# A nanobody against a GNAT family N-acetyltransferase

The starting design was a 118-residue nanobody modelled against strands and neighbouring loops of a GNAT family N-acetyltransferase from Bacillaceae. All structures and changes in binding described here were computed, not measured.

Target sequence: MLFQIVNLFPIIAEIDGKPASISGMALFKRPPYPENPQGLEAYILNMYTLPEYRGKGLAGKLLECCIEESKQSGVKRIWLHATEAGEPLYAKMGFIKKNNEMEKFLQEGSKESTPSIQ

Starting nanobody: QVQLVESGGGLVQAGGSLRLSCVVSGSISSIYFAGWYRQAPGKQRELVAAILLGGIIVYVDSVKGRFTISKDNAKKTVYLQMNSLKPEDTADYFCNLDSDPDGRNSVWGQGTQVTVSS

Here is the predicted structure of the unmutated complex.
Amino acid sequence: MLFQIVNLFPIIAEIDGKPASISGMALFKRPPYPENPQGLEAYILNMYTLPEYRGKGLAGKLLECCIEESKQSGVKRIWLHATEAGEPLYAKMGFIKKNNEMEKFLQEGSKESTPSIQ
Amino acid sequence: QVQLVESGGGLVQAGGSLRLSCVVSGSISSIYFAGWYRQAPGKQRELVAAILLGGIIVYVDSVKGRFTISKDNAKKTVYLQMNSLKPEDTADYFCNLDSDPDGRNSVWGQGTQVTVSS
């Protein structure tokens, strides 16, 4: 199964022309399947509201921007890793928590043969 | 306890360059958000550039193409390379780091002054 990153870019919510809340969006392509025949997906990362703009609902507005950009890009599946604090917002916006994901972190490989100099 | 120490500020003629450094001391798990802010006399502090975990980078329009934010995880240092400096870039420059995606571990440096003479 082959995944290719198509693009990686910021999504920014602004107040008075200044950045206030920032997220990243990674678009990538995977093998097609019936619910996603083009195989295009979006992963939302790094949702962060700058300290001076907190408490103003900007995370929700930022997420709306991510969803709209994904629709305009032809994306059929949007996913993210939620913090506990963020789960209510994502659920309200229609995200479904999945609890059957499994992961394995591989150990760092052996270092390459190292010249004694470095 | 985490502390930030900025350095690299100074007096420079318009068109010149400076490299700011923000060295992180103390115990920190990971840098989720790293930002450079500036505050000119009589103005509010504003974001200049940010780098988030995963490599998402944001610049305000007034510095795009002239400033570059970067980090060196091994040295626990965040840099701001400032080229083609203008008098309007004159300000106190502050480093801000956060190890928490929900913004609960925000830390600020004491700042380093940049003065750009015409």

Numbering runs sequentially along each chain, without an antibody scheme. The binder's CDR2 laid Leu52, Ile56 and Val58 on a largely nonpolar strand surface that included target Leu8, Pro10, Ile12 and Ile22. In CDR1, Tyr32 and Phe33 covered the target loop from Asn46 to Leu50, while Asp98 of CDR3 engaged target Tyr48 and Arg54. Framework residues Leu47 and Val60 rested against target Pro19.

## The strand surface and the adjoining loop

Trial 1 made L52Q/D102S/G103E. Binder Leu52 had lain against target Ile22 and Asn46, Asp102 had grazed target Thr83 and Ala85, and the Gly103 backbone had hydrogen-bonded to target Arg54. Predicted affinity fell relative to the starting design, which remained the running best. The variant could not be placed reliably. A polar glutamine beside target Ile22, or the loss of glycine's flexibility, may have been responsible.

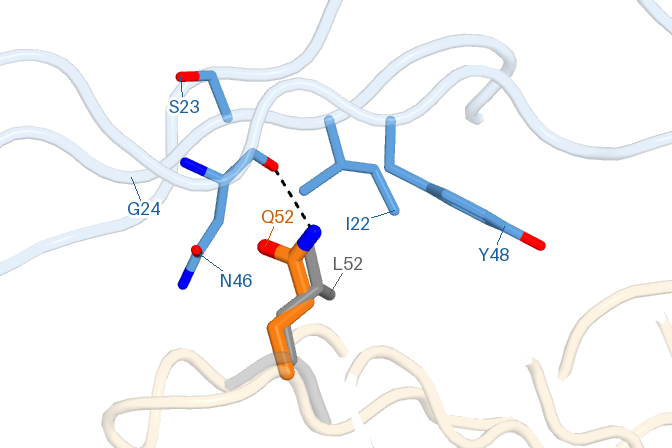
L52Q is shown near target Ile22 and Asn46, with the old side chain gray, the new one orange and the target's residues blue. Only one of the repeated predictions is pictured each time, with dashes for its possible hydrogen bonds; the discussion ignores those that don't recur across predictions.

Trial 2 combined F33E/I56W/D102T. Binder Phe33 had contacted target Tyr48 and Leu50, Ile56 had covered target Leu8, Phe9, Pro10 and Gly24, and Asp102 had been peripheral. The combination was computed to be strongly affinity-reducing, and no dependable pose emerged. Putting a charge on one hydrophobic patch and a bulky ring on another offered plausible explanations.

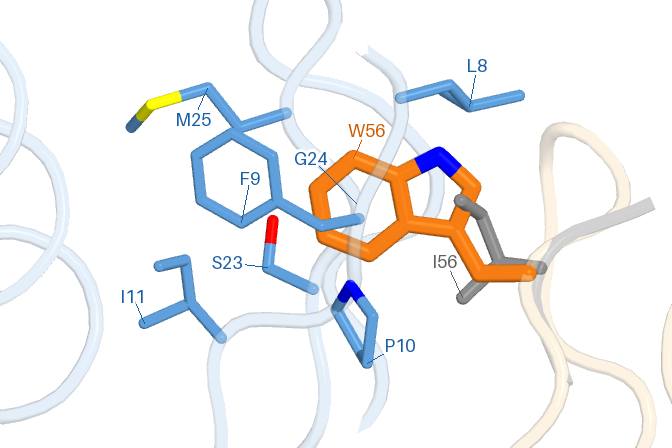
I56W is laid onto the earlier design's pose beside target Leu8, Phe9, Pro10 and Gly24.

Trial 3 tried Y32F/F33H/I56V, revisiting binder Phe33 and Ile56 and adding Tyr32, which had leaned on target Asn46 and Tyr48 and hydrogen-bonded to the backbone of Asn46 and Met47. This variant was predicted to be a far weaker binder than the running best, and its placement was uncertain. Losing the tyrosine hydroxyl or making the ring at 33 more polar could have hurt, but the effects were not separated.

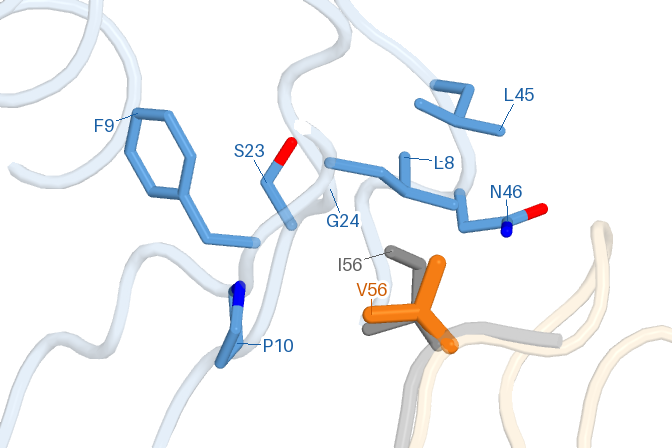
I56V is overlaid on the earlier pose near target Leu8, Phe9, Pro10 and Gly24.

Trial 4 introduced I56Y/V58F/D100Y. Alongside binder Ile56 on the strands, Val58 had met target Pro10, Ile12, Pro19 and Ile22, while Asp100 had only brushed target Tyr48. Modelled affinity dropped sharply, with no trustworthy arrangement of the complex. Aromatic rings may have been too large for the space the aliphatic side chains had filled.

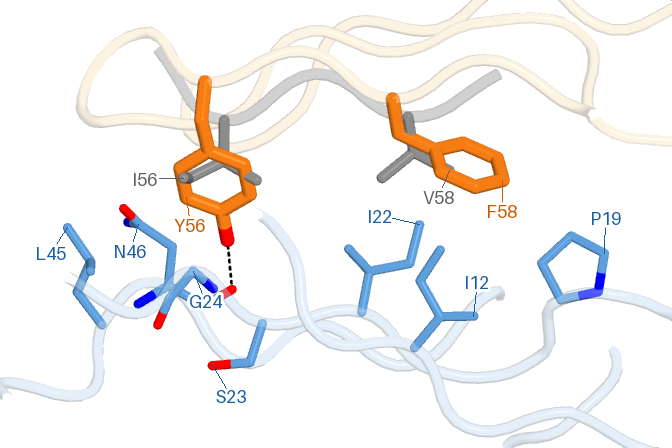
I56Y and V58F are shown with target Ile12, Pro19, Ile22 and Gly24.

## CDR2 and the rim of the interface

Trial 5 made G54A/N105S/S106N. Binder Gly54 had lightly touched target Leu8 and Asn46, Asn105 had lacked a lasting partner, and Ser106 had skimmed target Pro51. The change was affinity-enhancing in the prediction, and all three substitutions entered the running best.

Ala54 now met target Leu45 and made a backbone hydrogen bond to target Asn46. Asn106 hydrogen-bonded to target Tyr48 and rested on Pro51, while Ser105 stayed unengaged. The binder's framework Tyr37 also gained packing and a hydrogen bond with target Glu52. The added methyl group and the longer polar side chain probably closed small gaps, though neither was tested alone.

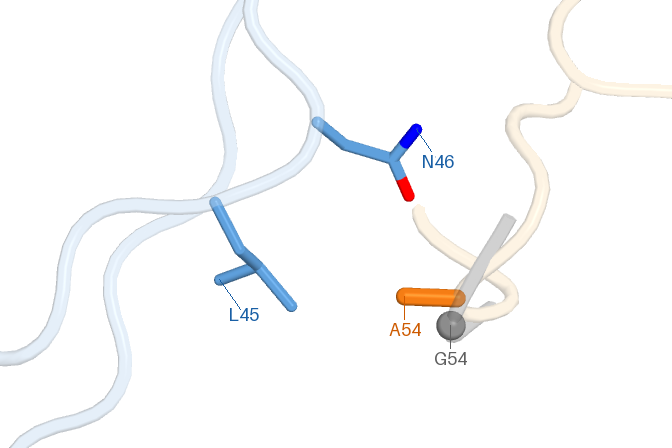
G54A is shown beside target Leu45 and Asn46.

Trial 6 tested I57T, at a binder position that had scarcely reached target Pro10. The variant was predicted to be a stronger binder and became the running best. Thr57 was just as marginal a contact, so its own interactions did not explain the gain. Elsewhere, binder Leu52 picked up target Ser23, Pro101 settled against target Thr83 as it had at the start, and Asp102 hydrogen-bonded to that threonine, suggesting a small adjustment in fit.

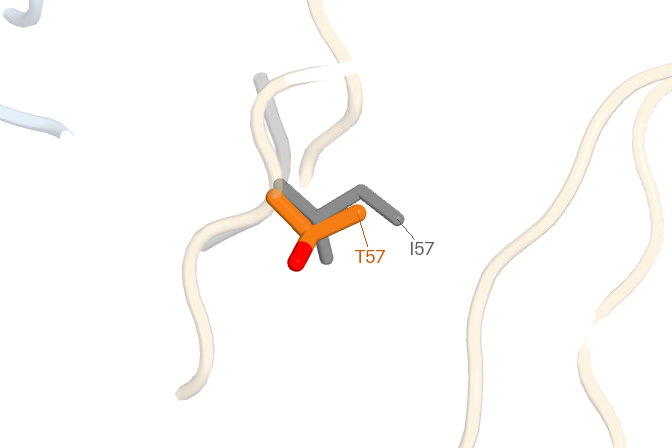
I57T is shown with no target residue close enough to be drawn.

Trial 7 combined L53F/I56A/D102Y. In the running best, Leu53 had grazed target Asn46, Ile56 had covered target Leu8, Pro10 and Gly24, and Asp102 had bonded to target Thr83. Computed affinity declined. Phe53 added no contact, and Ala56 retained only target Pro10. Tyr102 kept the bond to target Thr83 and added a backbone bond to target Arg54, while packing elsewhere was both gained and lost. Thinner coverage of the strands may have outweighed the additions.

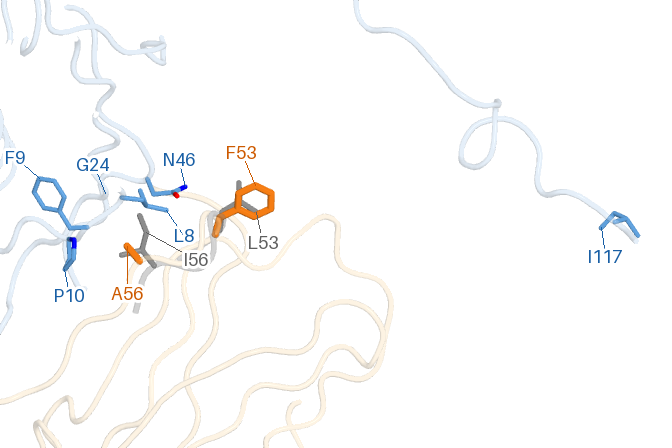
I56A and L53F are shown with target Leu8, Pro10, Gly24 and Asn46.

Trial 8 tried F33I/A54S/I56W. Binder Phe33 had sat against target Tyr48 and Leu50, the Ala54 backbone had bonded to target Asn46, and Ile56 had occupied the strand patch. The set was predicted to reduce affinity greatly and gave no reliable pose. Removing the ring at 33 and crowding position 56 were both likely contributors.

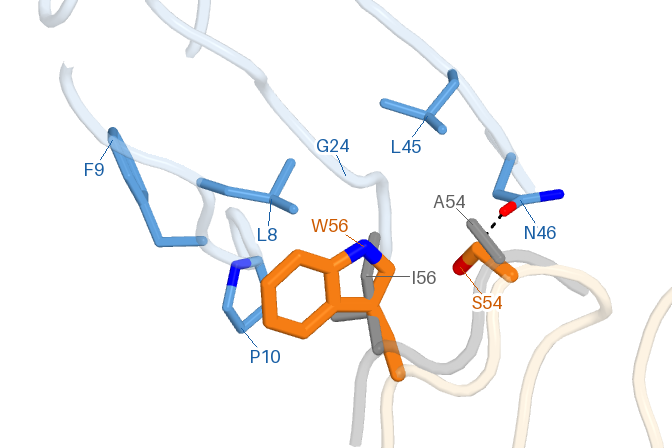
I56W and A54S are shown near target Leu8, Pro10, Leu45 and Asn46.

Trial 9 made A54H/I56W/T57S, again changing the binder residues at target Asn46 and the strand patch, along with Thr57 at the fringe of target Pro10. The variant was modelled as a much weaker binder. His54 kept the backbone bond, and both it and Trp56 reached target Leu45. However, binder Leu52, Val58 and Val60 lost target Ser23, Pro10 and Pro19, respectively. The larger side chains seemed to gain local contact by lifting their neighbours away.

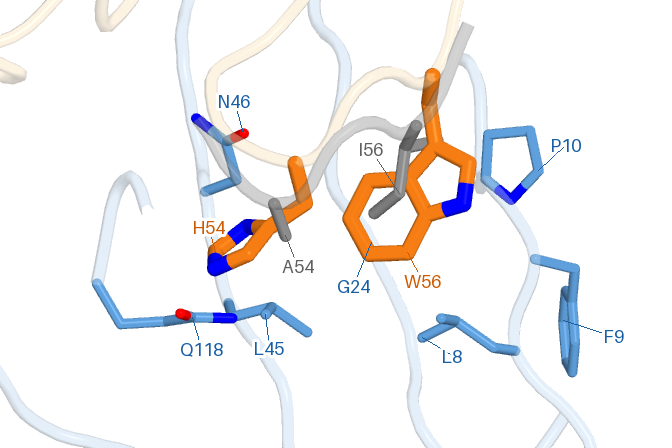
I56W and A54H are shown with target Leu8, Pro10, Gly24, Leu45 and Asn46.

Trial 10 introduced L53S/A54N/I56A. Binder Leu53 had brushed target Asn46, Ala54 had bonded to it, and Ile56 had lain over target Leu8, Pro10 and Gly24. Predicted affinity fell steeply. Ser53 and Asn54 both hydrogen-bonded to target Asn46, and Asn54 touched target Leu45, but Ala56 hardly reached the strands. Hydrogen bonds at a surface compete with water, so the new ones may have been poor compensation for lost hydrophobic burial.

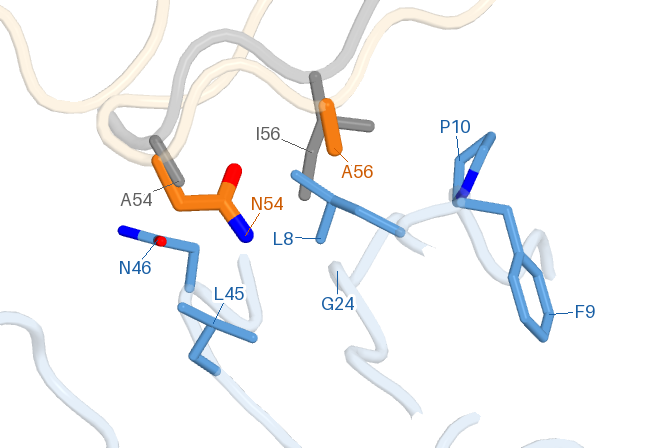
A54N and I56A are shown with target Pro10, Gly24, Leu45 and Asn46.

## Around target Asn46 and Tyr48

Trial 11 tested Y32L alone. Binder Tyr32 had pressed against target Asn46 and Tyr48 and hydrogen-bonded to the Met47 backbone. The substitution was computed to be affinity-reducing. Leu32 kept only the contact with target Asn46, and binder Asp102 let go of target Thr83. Leucine apparently could not replace the reach and hydrogen bonding of tyrosine.

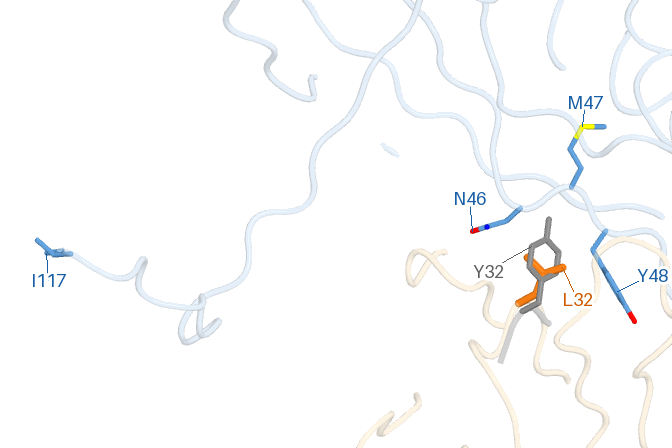
Y32L is shown beside target Asn46, Met47 and Tyr48.

Trial 12 isolated L53S, replacing the binder leucine that had just reached target Asn46. The variant was predicted to be about as effective a binder as the running best and was not carried forward. Ser53 hydrogen-bonded to target Asn46, while binder Leu52 lost target Ser23. Position 53 thus appeared tolerant, which pointed to A54N or I56A as the trouble in trial 10.

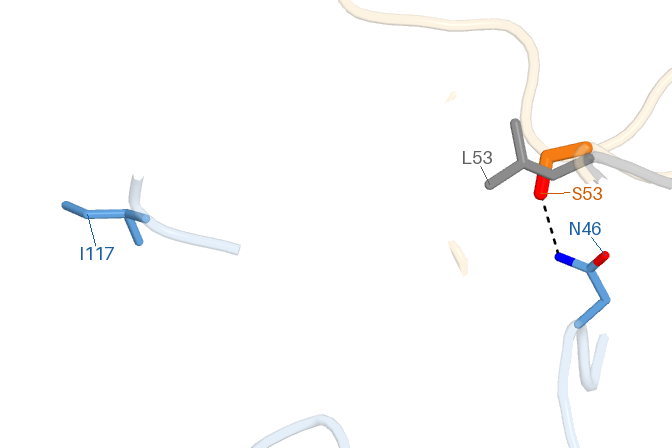
L53S is shown with target Asn46 and Ile117.

Trial 13 made the single substitution F33N, where the binder's ring had contacted target Tyr48 and Leu50. Expected affinity fell far below that of the running best, and the complex could not be modelled with confidence. A small polar amide presumably could not cover this nonpolar surface. Earlier variants carrying glutamate, histidine or isoleucine here were consistent with a need for both hydrophobicity and ring shape.

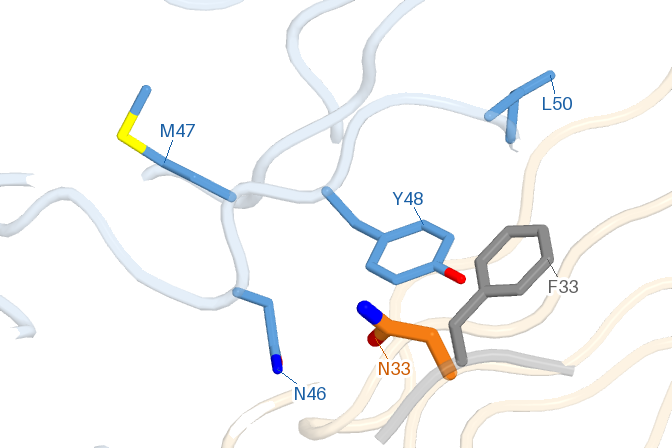
F33N is laid onto the earlier pose beside target Tyr48 and Leu50.

## CDR3 and CDR2 across the site

Trial 14 combined F33I/P101D/D102Y. Binder Phe33 had covered target Tyr48 and Leu50, while Pro101 and Asp102 had both touched target Thr83, the latter with a hydrogen bond. The change was strongly affinity-reducing in the prediction and left the pose unresolved. Given trial 13, loss of phenylalanine was the leading suspect, although removing proline could also have loosened CDR3.

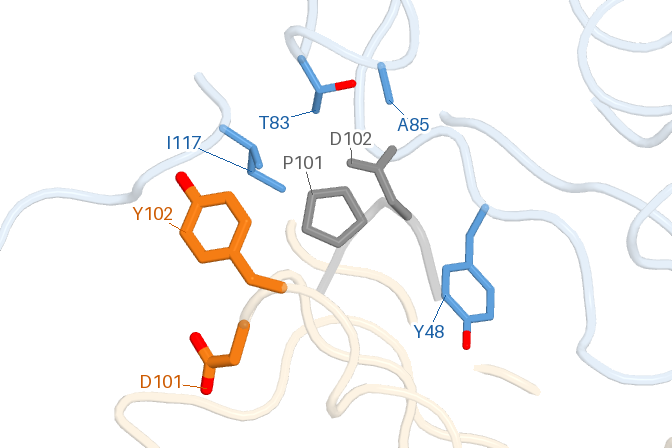
D102Y and P101D are overlaid on the earlier pose near target Tyr48, Thr83 and Ala85.

Trial 15 tried L53G/I56V/D100T. Binder Leu53 and Asp100 had made glancing contact with target Asn46 and Tyr48, respectively, and Ile56 had covered target Leu8, Pro10 and Gly24. The variant was predicted to be a stronger binder and became the running best.

Val56 rested on target Leu8, Phe9 and Pro10, while Gly53 and Thr100 remained peripheral. Binder Tyr32 gained a backbone bond to target Asn46 and Ala54 regained target Leu45, although Pro101 and Asp102 left target Thr83. Glycine may have let CDR2 settle while valine preserved a branched hydrophobic contact, but no single substitution could be credited. The result also suggested that the loss in trial 3, which shared I56V, came from its CDR1 substitutions.

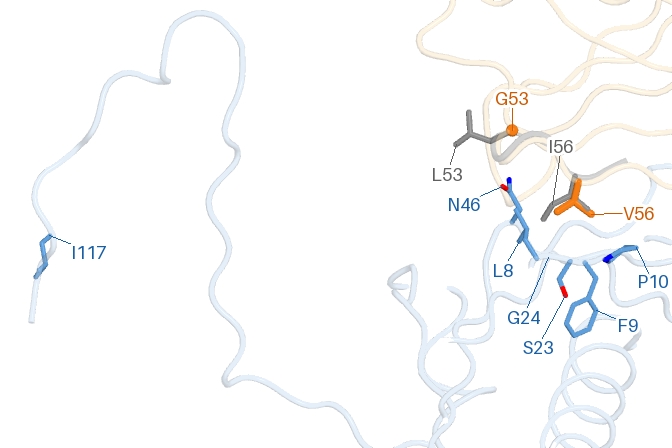
I56V and L53G are shown with target Leu8, Phe9, Pro10 and Asn46.

Trial 16 made A54H/D98V/G103Q. Binder Ala54 had engaged target Leu45 and Asn46. Asp98 had formed a hydrogen bond with target Tyr48 and a salt bridge with target Arg54, both of which Gly103 had lightly touched. Computed affinity dropped greatly, and no credible pose was found. Valine could supply neither of aspartate's polar interactions, a likely cost, though added bulk at 54 or 103 may also have mattered.

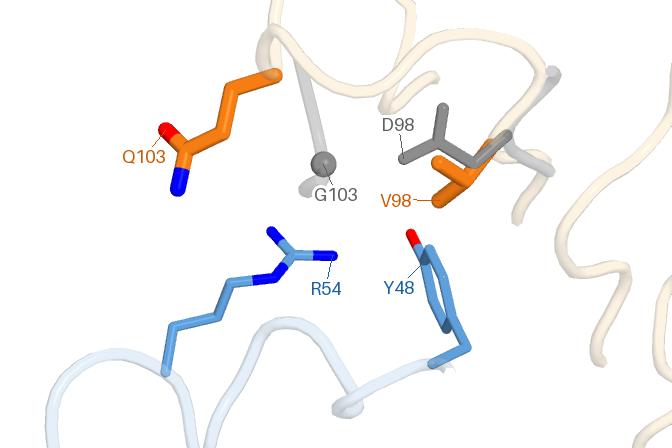
G103Q and D98V are laid onto the earlier pose beside target Tyr48 and Arg54.

## The interface as a whole

The best design came from trial 15 and carried L53G/G54A/I56V/I57T/D100T/N105S/S106N. It was predicted to bind far better than the start, with a confidently modelled interface.

Final nanobody: QVQLVESGGGLVQAGGSLRLSCVVSGSISSIYFAGWYRQAPGKQRELVAAILGAGVTVYVDSVKGRFTISKDNAKKTVYLQMNSLKPEDTADYFCNLDSTPDGRSNVWGQGTQVTVSS

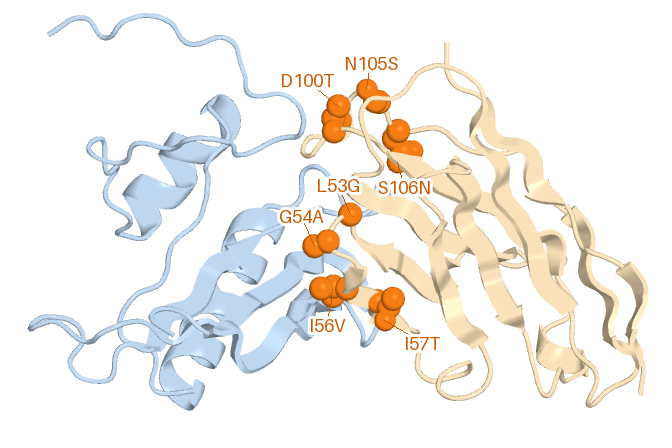
The whole final complex is shown with the target pale blue, the binder pale orange and the side chains that differ from the start as orange spheres.

Against the target's loop, the predictions favored binder Tyr32, able to pack and hydrogen-bond, and Phe33, a nonpolar ring over target Tyr48 and Leu50. Single substitutions supported both, as well as threonine over isoleucine at 57. On the target's strands, the favored designs used medium-sized aliphatic side chains: Leu52, valine or isoleucine at 56, and Val58, with a small Ala54 beside target Leu45. They also paired binder Asp98 with target Tyr48 and Arg54, Asn106 with target Tyr48, and Tyr37 with target Glu52. These aliphatic and polar preferences rested on combined substitutions and modelled contacts, so they were less certain.

Binder position 53 tolerated small residues, and contact with target Thr83 appeared dispensable. The predictions argued against giving up either CDR1 ring and, more tentatively, against alanine or a large aromatic at 56, larger residues at 54, or removal of the charge at 98. Overall, they favored preserving the hydrophobic fit and making small adjustments around its rim.